Designing a nanobody against Fusobacterium ferrous iron transport protein A

Target, ferrous iron transport protein A: MVIPLAFAEENKILKIIEITDKCKNKKALLEKGFCSGKEIILKNSSCGNFIVDINGCQYILGFSYAKNILVE

Starting nanobody, numbered sequentially rather than by an antibody scheme: QVQLQESGGGLVQAGGSLRLSCTYSGQILRLEDSGWFRQAPGKERETVATILDDGGRIQYADAVKGRFTISRDNAKDTVYLEMNSLKPEDTAVYYCASMIRLRSGGYTLNWGQGTQVTVSS

Backbone model:
Amino acid sequence: MVIPLAFAEENKILKIIEITDKCKNKKALLEKGFCSGKEIILKNSSCGNFIVDINGCQYILGFSYAKNILVE
Amino acid sequence: QVQLQESGGGLVQAGGSLRLSCTYSGQILRLEDSGWFRQAPGKERETVATILDDGGRIQYADAVKGRFTISRDNAKDTVYLEMNSLKPEDTAVYYCASMIRLRSGGYTLNWGQGTQVTVSS
């Protein structure tokens, strides 16, 4: 079932299904490797900050990104 | 600050119905994305239903399709899960979550504490 990354469980391997067109600066995410089919792990979420792991690299995402990255 | 009141859980016989609700209060501009999740003892949490955007994107887990309905009343800042034709395998703690746009202009993510649903055969 496809859900926003913001709703995902921590420390589970997830797959990116879609980044919605409502996502500001979507191109910058794609350049960092946030694309359909990639594995992503939500490491931590606190106070609107979402720490994620893609390809062994960690990024801090704001609420707007975490809402618009859909995973399963 | 946002407050949350959960209601509607309990014990019901197989084939019965329950309606869960989560009502948010505080300086809320609107609820945006919402979902219902459940976790049975010894099992991973699973997504039951989501209602995204302005209600234009609704999804259900295969196990509950045709039996459960998610809905949202934005005038009351409330999210519902109508559960019909309940089965013993629906027994779990149910959690709601909503992404909330605040009147201050920011967002918050608010999770319920959980409500027990027990379906006896």

All structures and binding outcomes here come from computation, not experimental measurement.

1. In silico, the Ala97Trp + Met99Phe variant's affinity falls far below that of the starting design, our first template. In the binder's CDR3, Ala97 touches target Phe7, while Met99 lies against target Pro4, Ala6, Phe7, Phe63 and Lys67. The variant yields no reliable model of the complex, so crowding by the two new rings is only a guess.

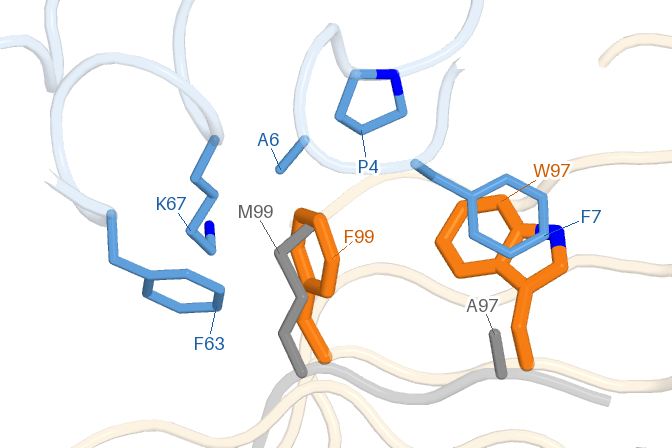
Met99Phe and Ala97Trp near target Pro4, Phe7, Phe63 and Lys67, with old side chains gray, new ones orange and target residues blue. Here and below, any dashes link polar atoms that lie close in one sampled model; the text goes by what most predictions agree on, which may be fewer bonds.

2. Gly35Tyr + Thr108Tyr probably leaves the binder holding the target much less tightly. Binder Gly35, in CDR1, only grazes target Phe7, and binder Thr108, in CDR3, only grazes target Phe63. Again the model finds no dependable binding arrangement, and neither tyrosine can be singled out as the cause.

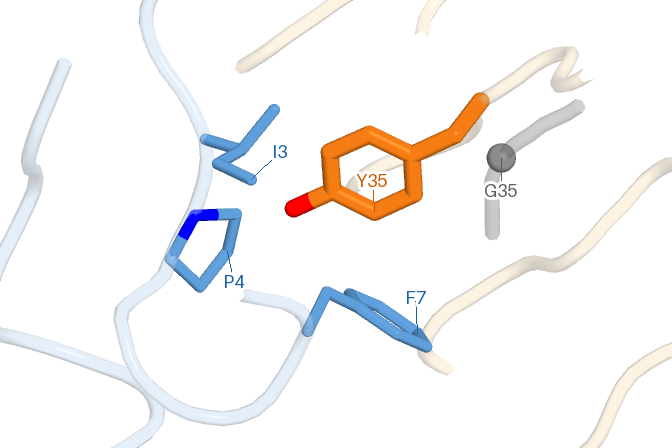
Gly35Tyr beside target Ile3, Pro4 and Phe7.

3. Relative to the template, Met99Tyr is predicted to weaken the association greatly. The tyrosine hydrogen-bonds to the backbone of target Ala6 and reaches target Phe50, but gives up target Pro4 and Lys67. Binder Thr50, Gln59 and Ala97 also lose their contacts with target Met1, Val2 and Phe7, respectively. A rigid ring seems to unsettle an interface that flexible methionine fits.

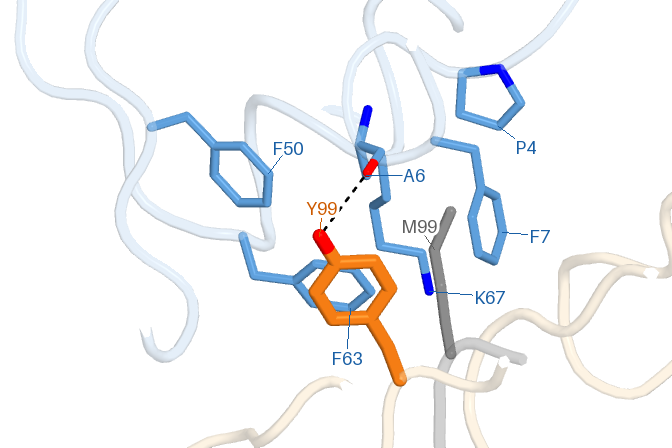
Met99Tyr among target Pro4, Ala6, Phe7, Phe50, Phe63 and Lys67.

4. Bearing Asp33Gln + Tyr107Trp, the binder is predicted to bind more strongly, and this variant becomes the template. In CDR1, Gln33 trades aspartate's salt bridge with target Lys67 for a hydrogen bond to that residue's backbone, and lies against target Pro4, Phe7 and Lys67. In CDR3, Trp107 keeps tyrosine's contact with target Phe63 and extends to Lys67. Broader packing may outweigh the lost charge pair, though this step cannot divide the credit.

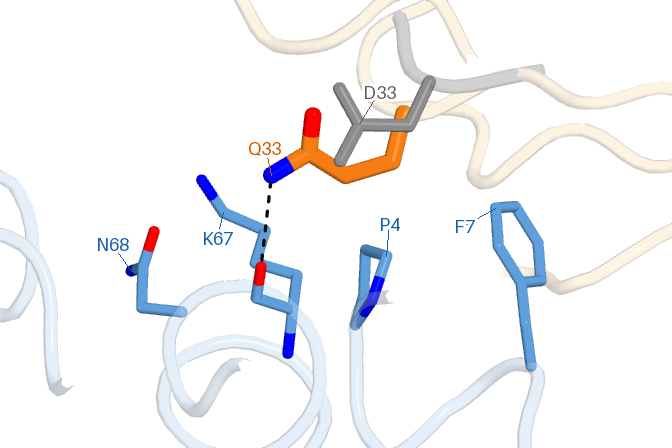
Asp33Gln with target Pro4, Phe7, Lys67 and Asn68.

5. Swapped into the template, Thr50Trp severely impairs modelled binding. This CDR2 threonine touches target Met1, whereas tryptophan meets target Pro4 and Phe7 instead. Binder Gln33 loses target Phe7, and binder Met99 loses target Ala6, suggesting that the large ring intrudes on space its neighbours use.

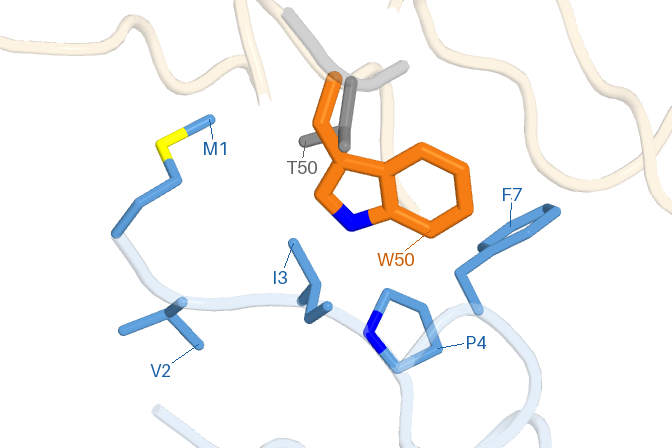
Thr50Trp beside target Met1, Pro4 and Phe7.

6. Predicted binding after Arg57Lys + Leu109Phe is sharply reduced. Binder Arg57, in CDR2, forms a salt bridge with target Glu18, but lysine makes no lasting contact, perhaps because it is shorter and lacks arginine's broad charged tip. In CDR3, Phe109 touches target Phe7 and Phe63 just as leucine does. The lost bridge is the visible cost, but the ring may also contribute.

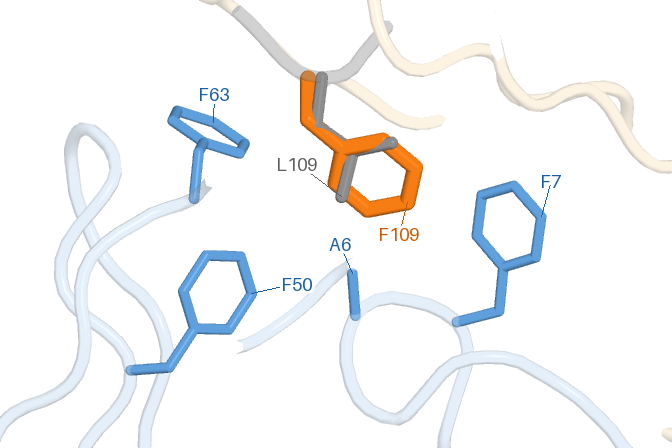
Leu109Phe with target Ala6, Phe7, Phe50 and Phe63.

7. In silico, the Trp107Thr variant's affinity declines relative to the template. Threonine still touches target Phe63 but no longer reaches target Lys67, and binder Gln33 loses target Pro4. This single mutation suggests that tryptophan is useful because its broad ring spans both Phe63 and Lys67 on the target's helix.

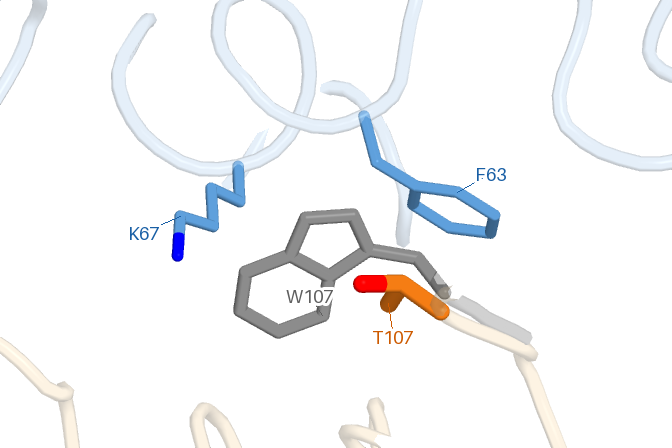
Trp107Thr beside target Phe63 and Lys67.

8. Ser98Leu + Trp107Val probably leaves the binder attached far less tightly. Binder Ser98, in CDR3, merely brushes target Phe7, and leucine makes no stable contact. Val107 keeps target Phe63 and forms a main-chain hydrogen bond with target Gly48, but, like threonine, misses target Lys67. Binder Asp53 and Met99 lose target Lys22 and Ala6, respectively. Either mutation could account for the larger drop than in step 7.

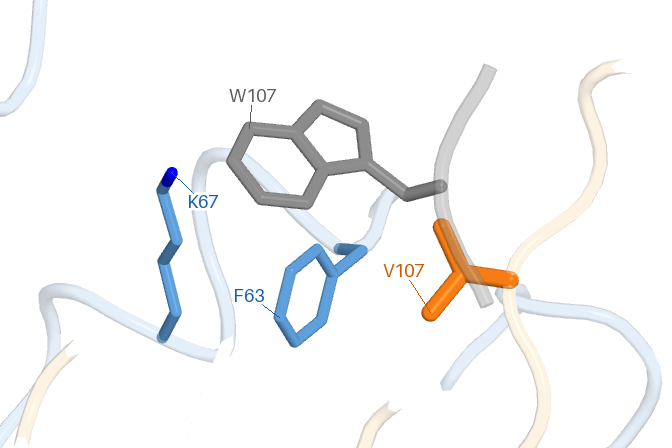
Trp107Val beside target Phe63 and Lys67.

9. Relative to the template, Gly35Leu strengthens the predicted association, and it is carried forward. Where glycine has no side chain to offer, leucine rests against target Phe7. Binder Met99 loses target Ala6 and binder Leu109 loses target Phe63, but filling a gap beside an aromatic ring with a nonpolar side chain apparently more than compensates.

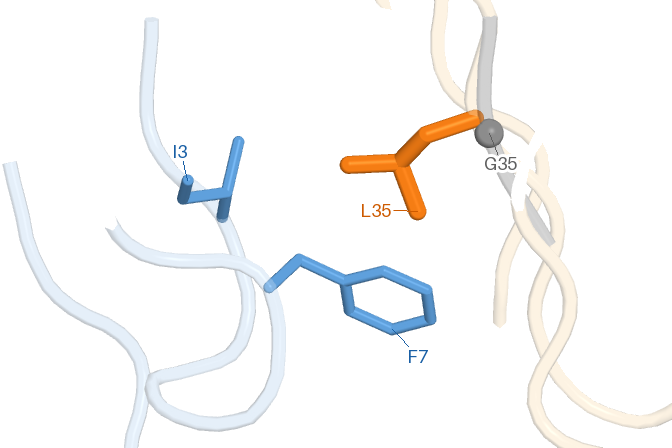
Gly35Leu with target Ile3 and Phe7.

10. Bearing Ser98Ile + Met99Phe, the binder is expected to bind much less strongly. Ile98 remains at the margin of target Phe7, and Phe99 retains methionine's contacts with target Phe7, Phe63 and Lys67. Binder Arg45 gains a salt bridge with target Glu9, but binder Gln33 no longer lies against target Pro4, Phe7 or Lys67. A ring at position 99 may again disturb its neighbours, although isoleucine could share responsibility.

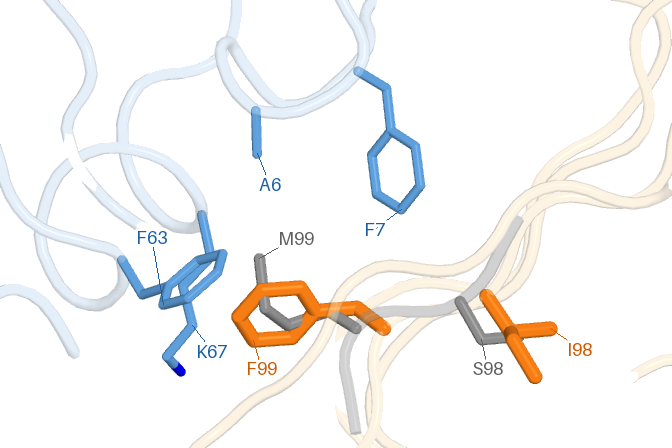
Met99Phe and Ser98Ile near target Ala6, Phe7, Phe63 and Lys67.

11. Introduced into the template, Asp53Tyr + Ser98Arg greatly impairs computed binding. Binder Asp53, in CDR2, by now only skims target Lys22, whereas tyrosine lies against target Thr20 and Lys22. Arg98 has as little contact with target Phe7 as serine does, and binder Leu109 regains target Phe63. These contacts do not explain the decline.

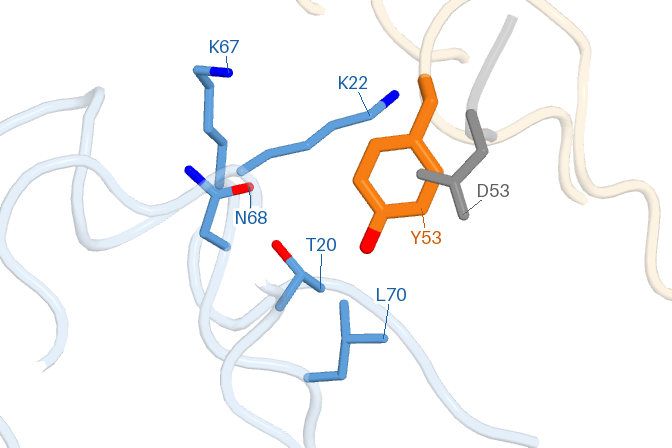
Asp53Tyr near target Thr20, Lys22, Lys67 and Leu70.

12. Binding after Asp53Tyr + Leu109Lys is reduced, according to the prediction. Tyr53 again meets target Lys22. Lys109 keeps leucine's contact with target Phe7, adds Phe63 and hydrogen-bonds to the backbone of target Ala6, while binder Gln33 loses packing against target Phe7 and Lys67. A charge among aromatic rings may be costly, but the two mutations are not separated.

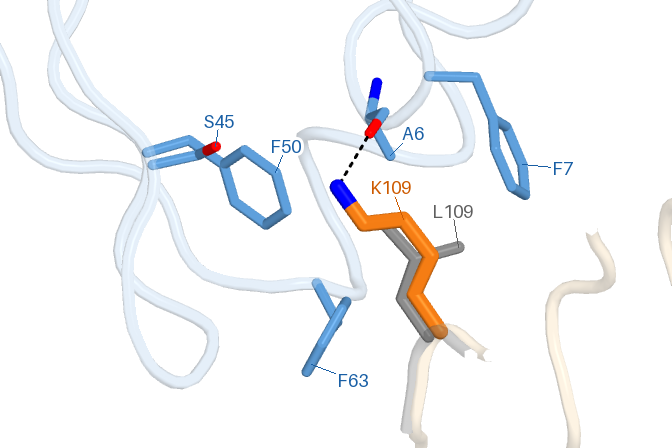
Leu109Lys with target Ala6, Phe7, Phe50 and Phe63.

13. In silico, the Met99Trp variant's affinity falls below the template's. Tryptophan keeps target Phe7 and Phe63, adds Ala6, Gly48 and Phe50, and hydrogen-bonds to the Ala6 backbone, but leaves target Lys67. Binder Trp107 also loses that lysine, and binder Gln59 loses target Met1 and Val2. As with tyrosine, the ring seems to gain local contacts at the expense of the wider fit.

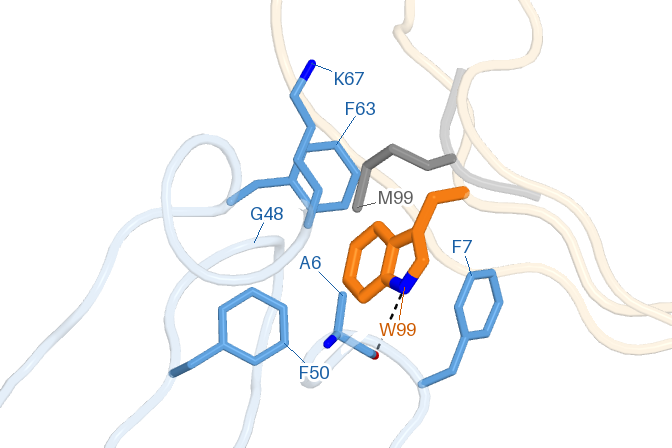
Met99Trp among target Ala6, Phe7, Gly48, Phe50, Phe63 and Lys67.

14. Leu35Gln probably leaves the binder gripping the target far less tightly. Glutamine still touches target Phe7, and binder Leu109 even regains target Phe63, so the contacts alone do not account for the result. The likely difference is chemical: a polar amide pays to shed its water beside a nonpolar ring, whereas leucine benefits from burial.

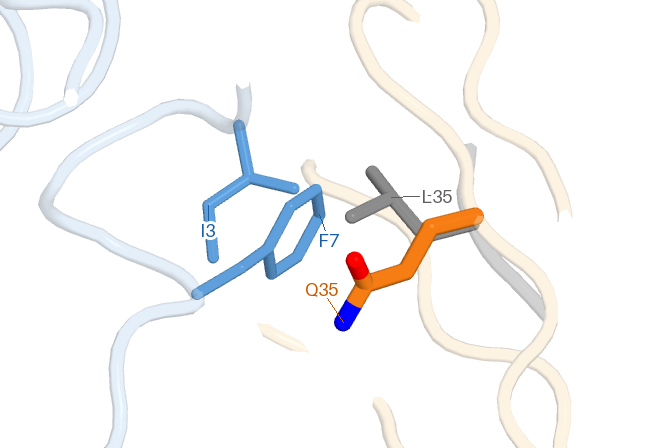
Leu35Gln with target Ile3 and Phe7.

15. Relative to the template, Gln33Met + Arg57Lys weakens the modelled association. Met33 preserves packing against target Pro4, Phe7 and Lys67, but lacks glutamine's hydrogen bond to the Lys67 backbone. Lys57 again fails to keep the salt bridge with target Glu18. Each mutation removes a polar link, and either loss could explain the result.

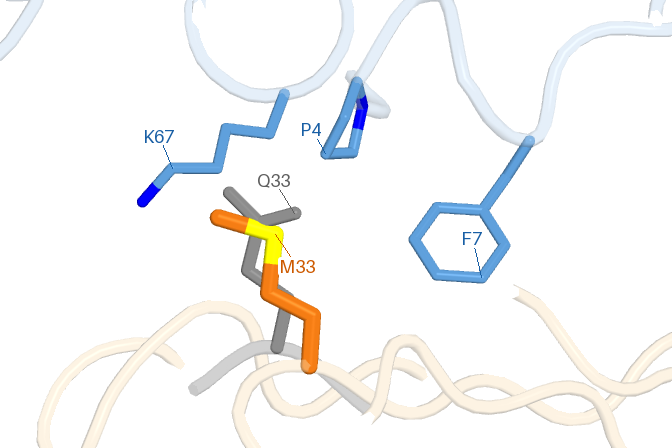
Gln33Met with target Pro4, Phe7 and Lys67.

16. Bearing Thr50Val + Asp54Glu, the binder is predicted to bind more strongly, and both CDR2 mutations are kept. Binder Thr50 by now only brushes target Met1, Val2 and Ile3, whereas valine settles against Met1. Glu54 maintains aspartate's salt bridge with target Lys22. Binder Leu52 gains target Val2 and Ile3, although binder Gln59 loses target Met1. Replacing a hydroxyl with a methyl plausibly suits this nonpolar stretch, but the longer acid may help too.

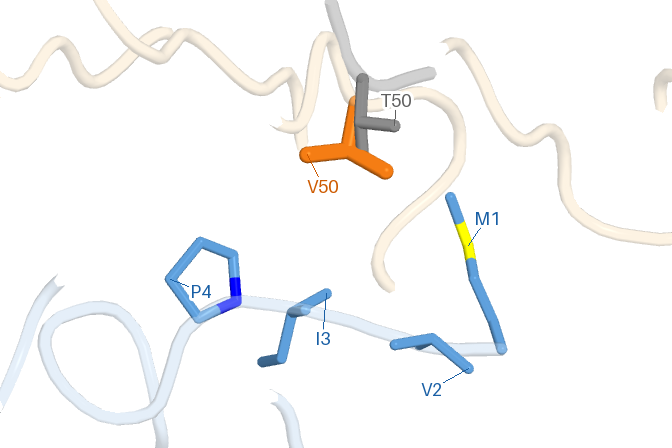
Thr50Val beside target Met1, Val2, Ile3 and Pro4.

The best design carries Asp33Gln + Gly35Leu + Thr50Val + Asp54Glu + Tyr107Trp. Its interface is modelled with confidence, and its predicted binding is far better than that of the starting nanobody.

Final design: QVQLQESGGGLVQAGGSLRLSCTYSGQILRLEQSLWFRQAPGKERETVAVILDEGGRIQYADAVKGRFTISRDNAKDTVYLEMNSLKPEDTAVYYCASMIRLRSGGWTLNWGQGTQVTVSS

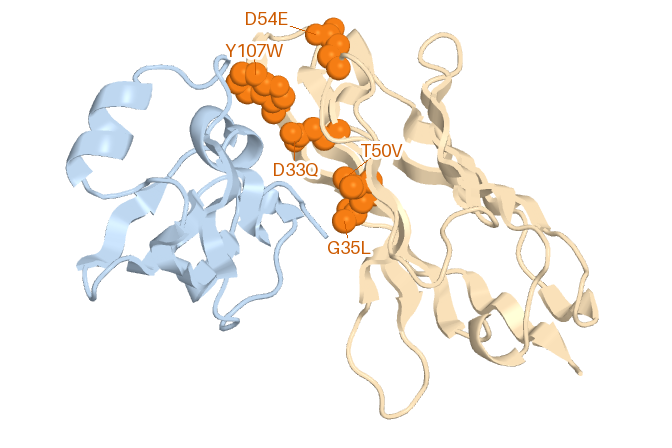
The final complex, with the target pale blue, the binder pale orange and side chains that differ from the start shown as orange spheres.

The predictions favor a close nonpolar fit around target Phe7, which binder Gln33, Leu35, Ala97, Met99, Leu109 and Trp111 surround. Single mutations support leucine over glycine or glutamine at binder position 35, and flexible methionine over tyrosine or tryptophan at 99. At 107 they support a broad ring, which in the final model covers target Phe63, Ser64 and Lys67. The target's first four residues appear to suit modest aliphatic side chains such as binder Val50 and Leu52.

The favored design also keeps polar links around this core. Binder Gln33 and Gln59 hydrogen-bond to the backbones of target Lys67 and Val2, respectively. Salt bridges join binder Glu32 to target Lys67, binder Glu44 to target Lys12, binder Glu54 to target Lys22, and binder Arg57 to target Glu18.

The predictions disfavor bulky rings at binder positions 50 and 99, a polar amide at 35 and a small side chain at 107. Enlarging Ser98, replacing Asp53 or Leu109, and substituting lysine for Arg57 also look unpromising, though these were tested only alongside other mutations. Throughout, a new contact is a poor guide to predicted binding unless the surrounding fit and chemistry are also considered.